# Refining a Minibinder Against a Burkholderia LysR Regulator

The target was a LysR family transcriptional regulator from Burkholderia, possibly a single domain of it.

Target sequence: MNLLEAMRVFVAVVEHGGLSGAASELKLDEAQVSDRIDCLERYLGCRLLQCRVHDVACTDAGVAFHVCCRRTLSAVEQAIDSAGAQAPDAHDTAHCTDFPPPGAARASSQRLSP

Its binding site was mostly helical and largely nonpolar, and the design began as a 94-residue minibinder.

Starting sequence: SSFEEWLKKLDERIEKFKSPEDLEEIIKIVSQAGEFPKVVLFIEVFALLMQKVKSRKEKERILKILKEAMKKHIKSPEQIEEGIRIIEELFKKL

Computed backbone of the complex, before any changes:
Amino acid sequence: MNLLEAMRVFVAVVEHGGLSGAASELKLDEAQVSDRIDCLERYLGCRLLQCRVHDVACTDAGVAFHVCCRRTLSAVEQAIDSAGAQAPDAHDTAHCTDFPPPGAARASSQRLSP
Amino acid sequence: SSFEEWLKKLDERIEKFKSPEDLEEIIKIVSQAGEFPKVVLFIEVFALLMQKVKSRKEKERILKILKEAMKKHIKSPEQIEEGIRIIEELFKKL
Repeated sequence: MNLLEAMRVFVAVVEHGGLSGAASELKLDEAQVSDRIDCLERYLGCRLLQCRVHDVACTDAGVAFHVCCRRTLSAVEQAIDSAGAQAPDAHDTAHCTDFPPPGAARASSQRLSP
Repeated sequence: SSFEEWLKKLDERIEKFKSPEDLEEIIKIVSQAGEFPKVVLFIEVFALLMQKVKSRKEKERILKILKEAMKKHIKSPEQIEEGIRIIEELFKKL
């Protein structure tokens, strides 16, 4: 499990208010986003979302996890930036819908992952 | 909420951090997260402290202490391994 990537997927779902916006941002389909949330919940041993149809509804753990995800991801990125490293594009965590991502997970490989 | 009050308590201890001896109280607060994924909190604490502490020797002490805290307070070996991998990778970039 890539924990930091899974946290980014979860944050996108919560902040877009649904799977559709997160899927568009991450260049995944909704089933892939839902799957990654399922894997994250199984990995953590707790349920984070109560409902994923139409509107996202967080459990109490999901609300708190969202706060922690934002804080942790920010702290990690700032620590790396302070060390003079380039922005932390996680090597095998892709990103990004609105960035010119070389497809899903194009760290330094070909222009696109499947 | 009680979670927000608990996070405030954690933030206050991190803000007042001066030396690795202060980690004992921070770890105690994290260990009281209940069913919360403590691994995420330990990663955050490490990342914040790496920005506050300048001495490489102190950074290394903090790394060792937090690795032991993860082993002590987290039951899942998979979570322990991932948490340690993340903070070790972060430490190498510093």

The site included target L3, L4 and M7, a patch around Y43 and L44, and a helical stretch from A61 to A83. The binder met it with helices 1, 3 and 5. All structures and binding outcomes here were computed, and none had experimental support. Each trial mutated the current lead, the best binder so far, and mutations were carried forward only where stated.

## Trial 1: I86->Y

The complex bearing I86->Y was predicted to be looser than the starting one. In helix 5, binder I86 had packed against target L3 and L4. Tyrosine kept only L4, and binder E82 also lost its packing on target L3, suggesting that the larger ring fitted this corner poorly.

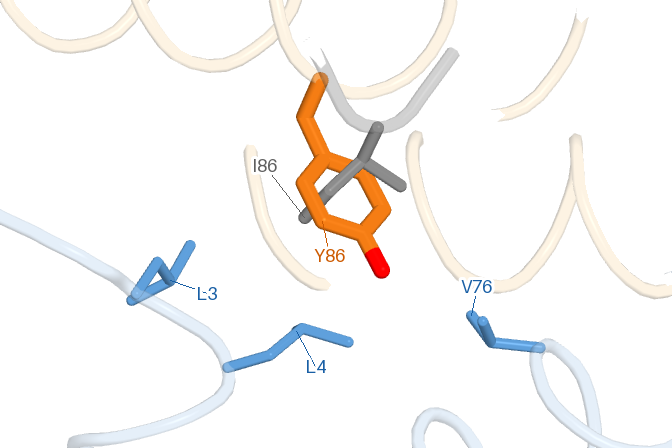
I86->Y beside target L3, L4 and V76, with the old side chain gray, the new one orange and target residues blue. Dashes in these pictures mark polar contacts in a single prediction; the description keeps to bonds found in a majority of the models.

## Trial 2: V40->Y + I43->N

For V40->Y + I43->N, predicted binding was much lower. Both helix 3 residues had rested on target T72, with V40 also meeting target M7 and F65. The variant could not be placed reliably, so crowding by tyrosine or the polarity of asparagine remained conjectures.

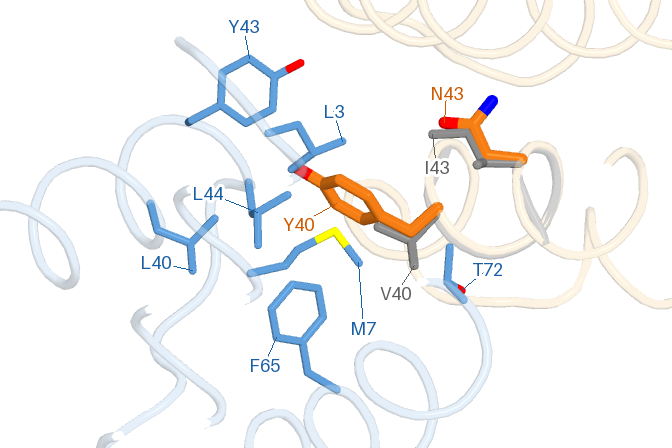
V40->Y + I43->N laid onto the earlier pose, near target M7, F65 and T72.

## Trial 3: L90->I

L90->I was roughly neutral for predicted binding. This helix 5 side chain traded target I80 for V76, apparently an even exchange of hydrophobic partners.

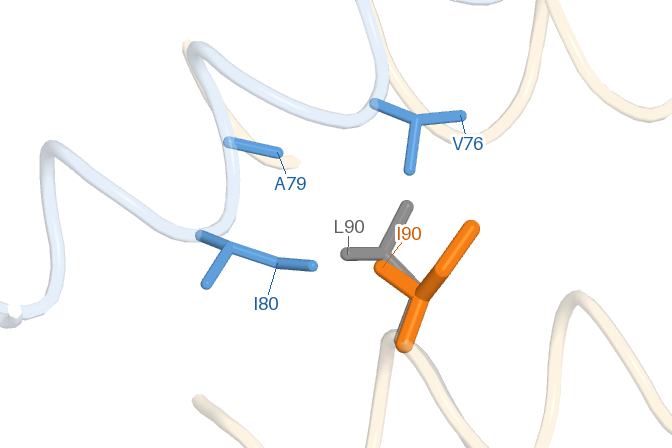
L90->I beside target V76, A79 and I80.

## Trial 4: Q51->L + E82->L

Upon Q51->L + E82->L, the complex was expected to form less readily. Binder Q51 and E82 had hydrogen-bonded to the target backbone at A75 and L3, respectively. The leucines kept the local packing, and L82 added target Y43, but hydrocarbon side chains could supply neither bond. Binder V40 also lost target M7. Either mutation could have been responsible.

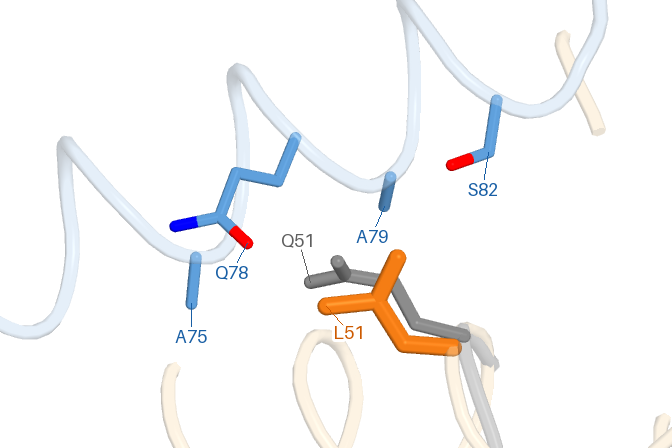
Q51->L near target A75, Q78 and A79, with the old binder laid onto the new pose.

## Trial 5: L7->Q + L90->P + K93->R

Carrying L7->Q + L90->P + K93->R, the binder was impaired in predicted binding. Binder Q7 still lay against target R71, but positions 90 and 93, formerly packed on target I80, now only grazed it. Binder Q51 also lost target A79. Proline, which lacks a backbone amide hydrogen, may have distorted helix 5, although its effect was not isolated.

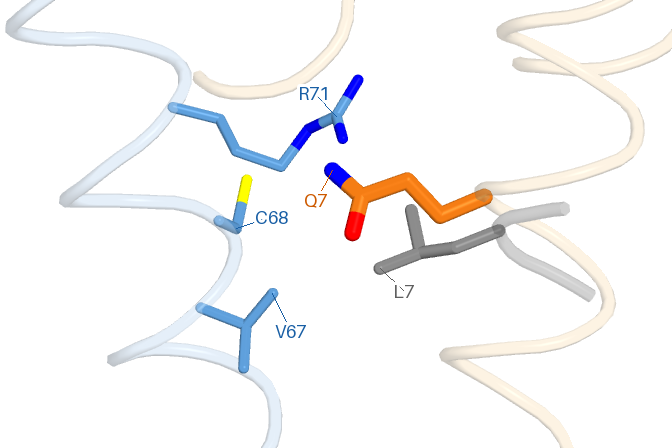
L7->Q beside target V67, C68 and R71.

## Trial 6: L7->G + E44->L + E82->L

With L7->G + E44->L + E82->L, predicted binding suffered greatly. Target R71 lost most of its contact with binder position 7 and its salt bridge to binder E44, although the leucine at 44 still packed on target R71 and T72. Binder position 82 again lost its hydrogen bond. Nonpolar packing seemingly could not offset these combined losses.

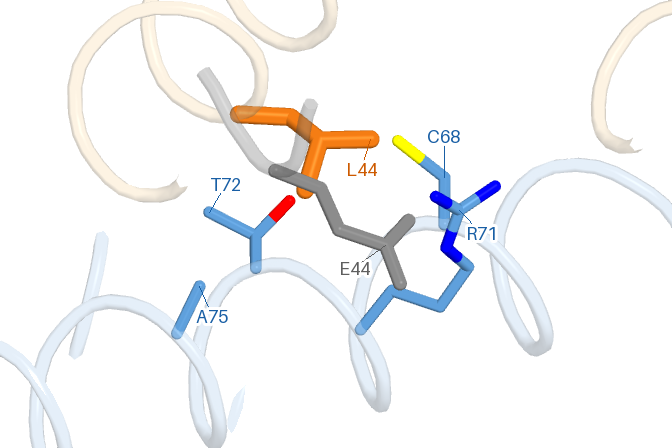
E44->L beside target C68, R71 and T72.

## Trial 7: K54->S + R61->E + L94->Q

The complex bearing K54->S + R61->E + L94->Q was predicted to be tighter, and this variant became the current lead. The binder's terminal L94 had only brushed target A79 and A83, whereas glutamine hydrogen-bonded to the A79 backbone. That bond plausibly helped. Binder positions 54, in a loop, and 61, in helix 4, had no lasting target contact before or after, but their altered charges may also have contributed.

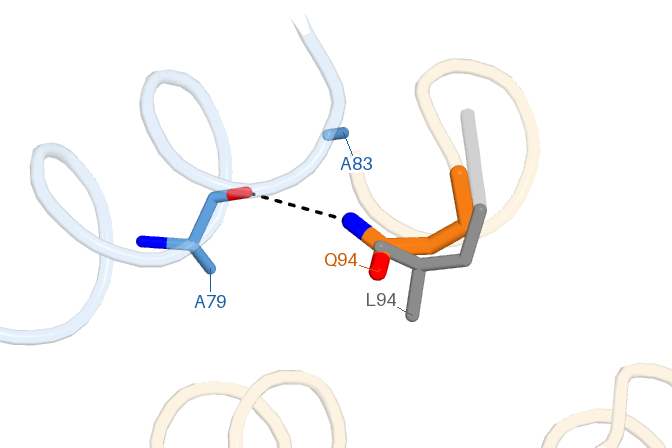
L94->Q beside target A79 and A83.

## Trial 8: V39->A + I43->W + E82->R

For V39->A + I43->W + E82->R, computed binding was far lower than for the current lead. Binder V39 had skimmed target L3, E82 had bonded to that residue's backbone, and I43 had packed on target T72. No dependable arrangement emerged, and the effects of altered bulk and reversed charge could not be separated.

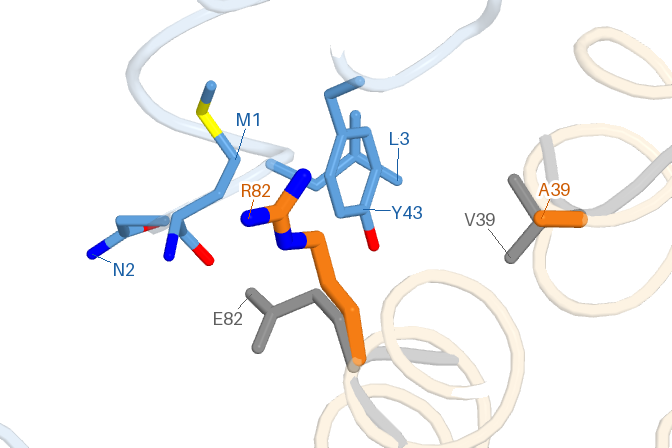
V39->A + E82->R laid onto the earlier pose, near target N2, L3 and Y43.

## Trial 9: I43->L

I43->L was strongly unfavorable for predicted binding. Packing on target T72 gave way to glancing contacts with target L3, L4 and T72. Other contacts rearranged, with binder L41 gaining target C68 as binder F3 lost it. Because leucine and isoleucine are isomers, shape probably mattered here, particularly isoleucine's branch close to the backbone.

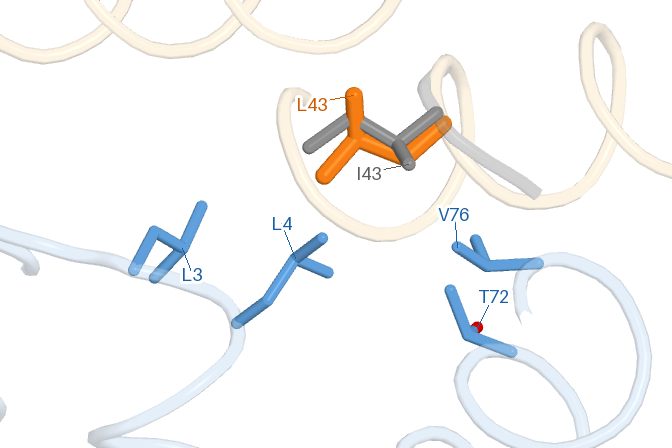
I43->L among target L3, L4, T72 and V76.

## Trial 10: L7->W + E82->V

Upon L7->W + E82->V, the complex was predicted to form much less readily. In helix 1, tryptophan kept target C68 and R71 and added V67, but binder F3 lost target C68. Valine packed on target L3 and Y43 without glutamate's backbone hydrogen bond. That recurring loss was a plausible cause, though tryptophan may have shared the blame.

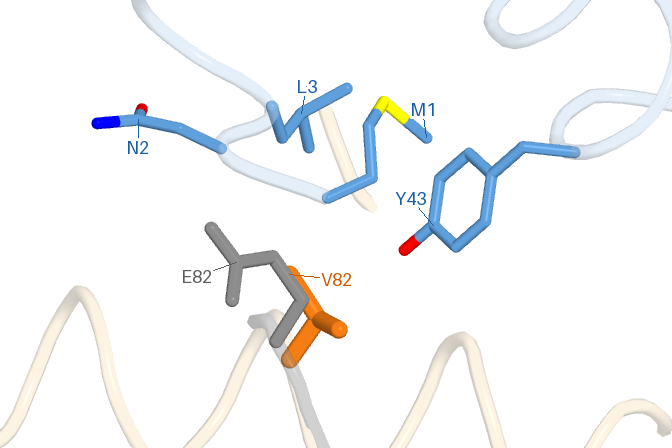
E82->V beside target N2, L3 and Y43.

## Trial 11: L90->R

Carrying L90->R, the binder was severely impaired in modelled binding. In the current lead, L90 lay against target A79 and I80. Arginine met target V76 instead and came near target R8, probably causing charge repulsion. The binder shifted, separating its Q51 from target Q78 and A79 and its K93 from target I80.

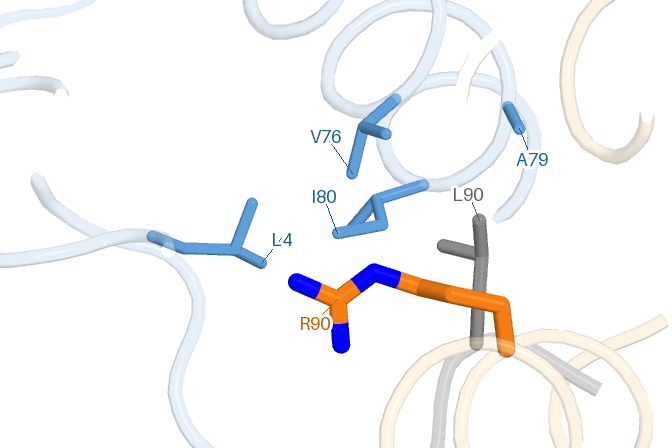
L90->R near target V76, A79 and I80.

## Trial 12: V40->M + Q79->F

With V40->M + Q79->F, predicted binding suffered. The longer methionine reached target C68 and C69, but the binder moved, its F36 leaving target A64 and C68 for L3 and L44. In helix 5, phenylalanine kept the packing on target Y43 but lacked glutamine's hydrogen bond to that backbone. Either the shift or the missing bond could have explained the decline.

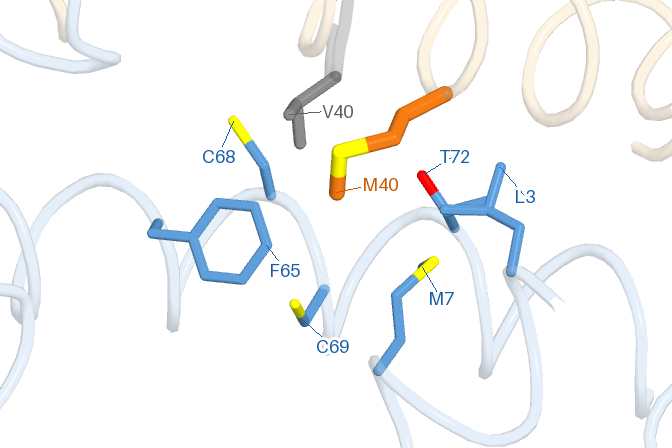
V40->M among target M7, F65, C68, C69 and T72.

## Trial 13: W6->L + M50->I

The complex bearing W6->L + M50->I was computed to be tighter, and both mutations joined the current lead. Before and after, binder position 6 had no stable target contact and position 50 only grazed target A79. Elsewhere, binder V40 gained packing on target C68 and a backbone hydrogen bond to T72, while binder L90 gained target V76. The benefit was presumably indirect, perhaps through repacking within the binder.

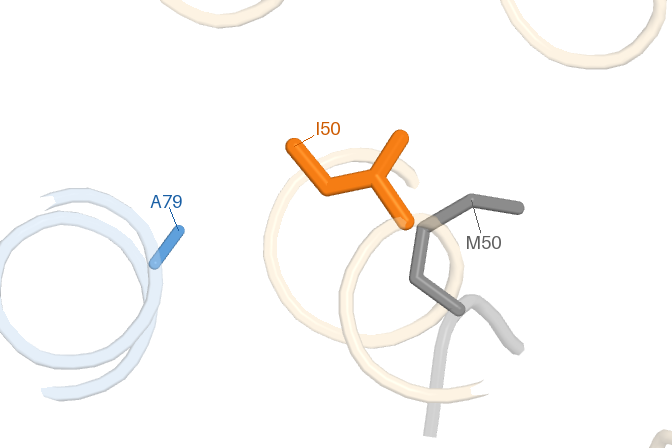
M50->I beside target A79.

## Trial 14: V39->P + Q51->M + K93->R

For V39->P + Q51->M + K93->R, predicted binding held about steady. Proline gave up target L3, methionine added target S82 to Q78 and A79, and position 93 stayed at the fringe. Gains and losses may have balanced. Binder Q51 no longer showed its original hydrogen bond in the current lead, so methionine had none to forfeit.

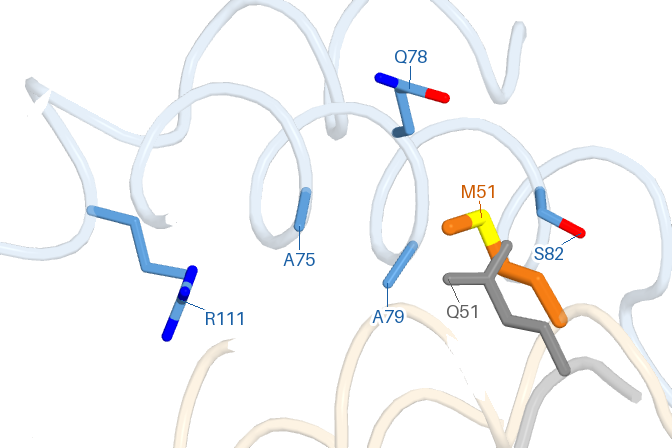
Q51->M beside target Q78, A79 and S82.

## Trial 15: I43->Q + Q79->L

I43->Q + Q79->L was highly unfavorable for predicted binding. Polar Q43 made only faint contact with target L3, L4, M7 and T72, losing isoleucine's packing on T72. Binder L79 lay against target Y43 and L44 but lost the backbone hydrogen bond. Trial 9 suggested that the change at 43 might have sufficed.

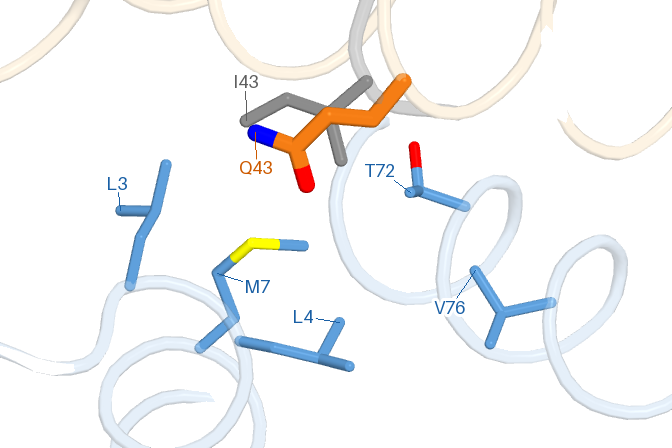
I43->Q among target L3, L4, M7 and T72.

## Trial 16: Q32->E

Upon Q32->E, the complex was expected to form about as readily. Neither side chain at this helix 2 position engaged the target consistently, which probably explained why the added charge mattered little.

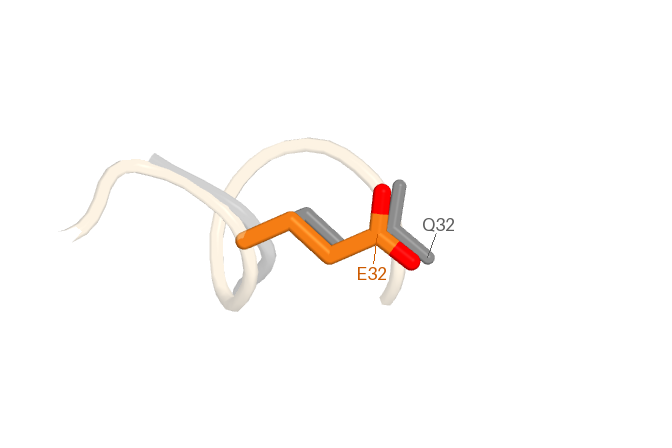
Q32->E, with no target residue near enough to draw.

## Trial 17: P37->L

Carrying P37->L, the binder was improved in predicted binding and became the current lead. In helix 3, proline had touched target L44 and F65, whereas leucine covered target A64, F65 and C68. Binder F36 moved from target A64 and C68 to C46 and A61, and binder F3 gained target V67. The longer hydrophobic side chain seemed to spread the packing over more of this nonpolar surface.

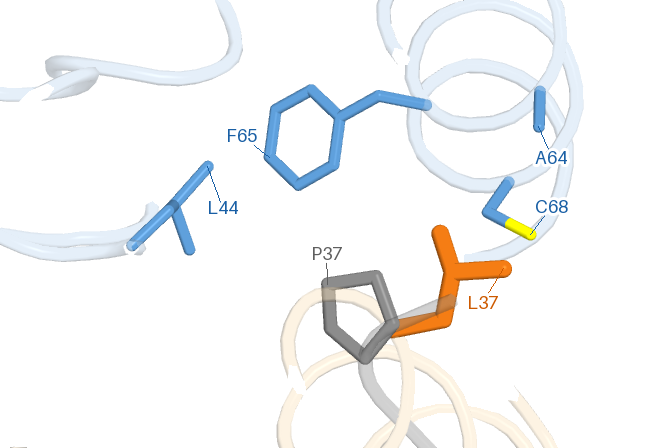
P37->L beside target L44, A64, F65 and C68.

## Trial 18: V40->F + E44->T

With V40->F + E44->T, predicted binding suffered. Phenylalanine added target L3 and L44, but binder E78 and E82 lost their hydrogen bonds to target Y43 and L3, respectively. Threonine hydrogen-bonded to target T72 but gave up the salt bridge to R71. The lost polar interactions probably outweighed the extra packing.

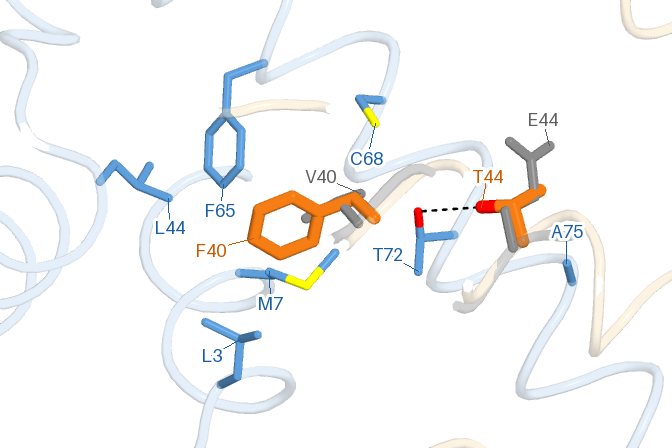
V40->F + E44->T near target L3, M7, F65 and T72.

## The resulting design

The best design came from trial 17 and carried W6->L + P37->L + M50->I + K54->S + R61->E + L94->Q. Its predicted binding was far better than at the start, and its interface was modelled with confidence.

Final sequence: SSFEELLKKLDERIEKFKSPEDLEEIIKIVSQAGEFLKVVLFIEVFALLIQKVSSRKEKEEILKILKEAMKKHIKSPEQIEEGIRIIEELFKKQ

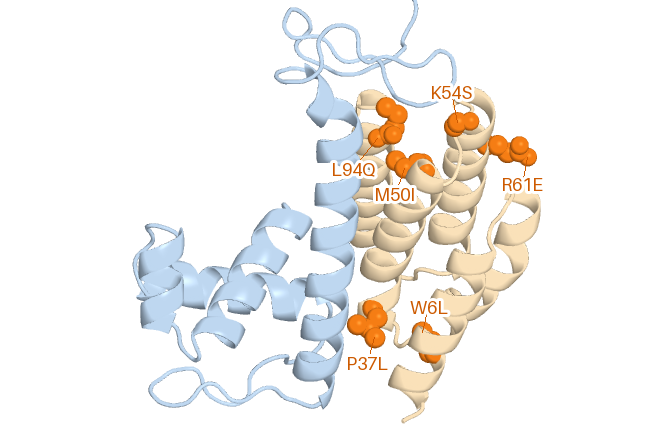
The final complex, with the target pale blue, the binder pale orange and side chains changed from the start as orange spheres.

## What the predictions favored

The predictions favored a hydrophobic core on binder helix 3, with F36, L37 and V40 around target F65 and I43 against target T72. Leucine outperformed proline at 37, yet could not replace isoleucine at 43. On helix 5, aliphatic residues suited the target: isoleucine at 86, and leucine or isoleucine at 90. Helix 1 added nonpolar packing through F3 and L7.

Polar interactions framed this core. Binder D11 and E44 formed salt bridges with target R71, while binder Q79 and E82 hydrogen-bonded to the target backbone at Y43 and L3. Mutations with little direct contact could also help.

Single mutations argued against tyrosine at binder position 86 and arginine at 90. Predicted binding also fell whenever binder V40 was enlarged or E44, Q79 or E82 was replaced, although those changes always came with others. Overall, the predictions favored adding hydrophobic contact only where the core's fit and these polar anchors survived.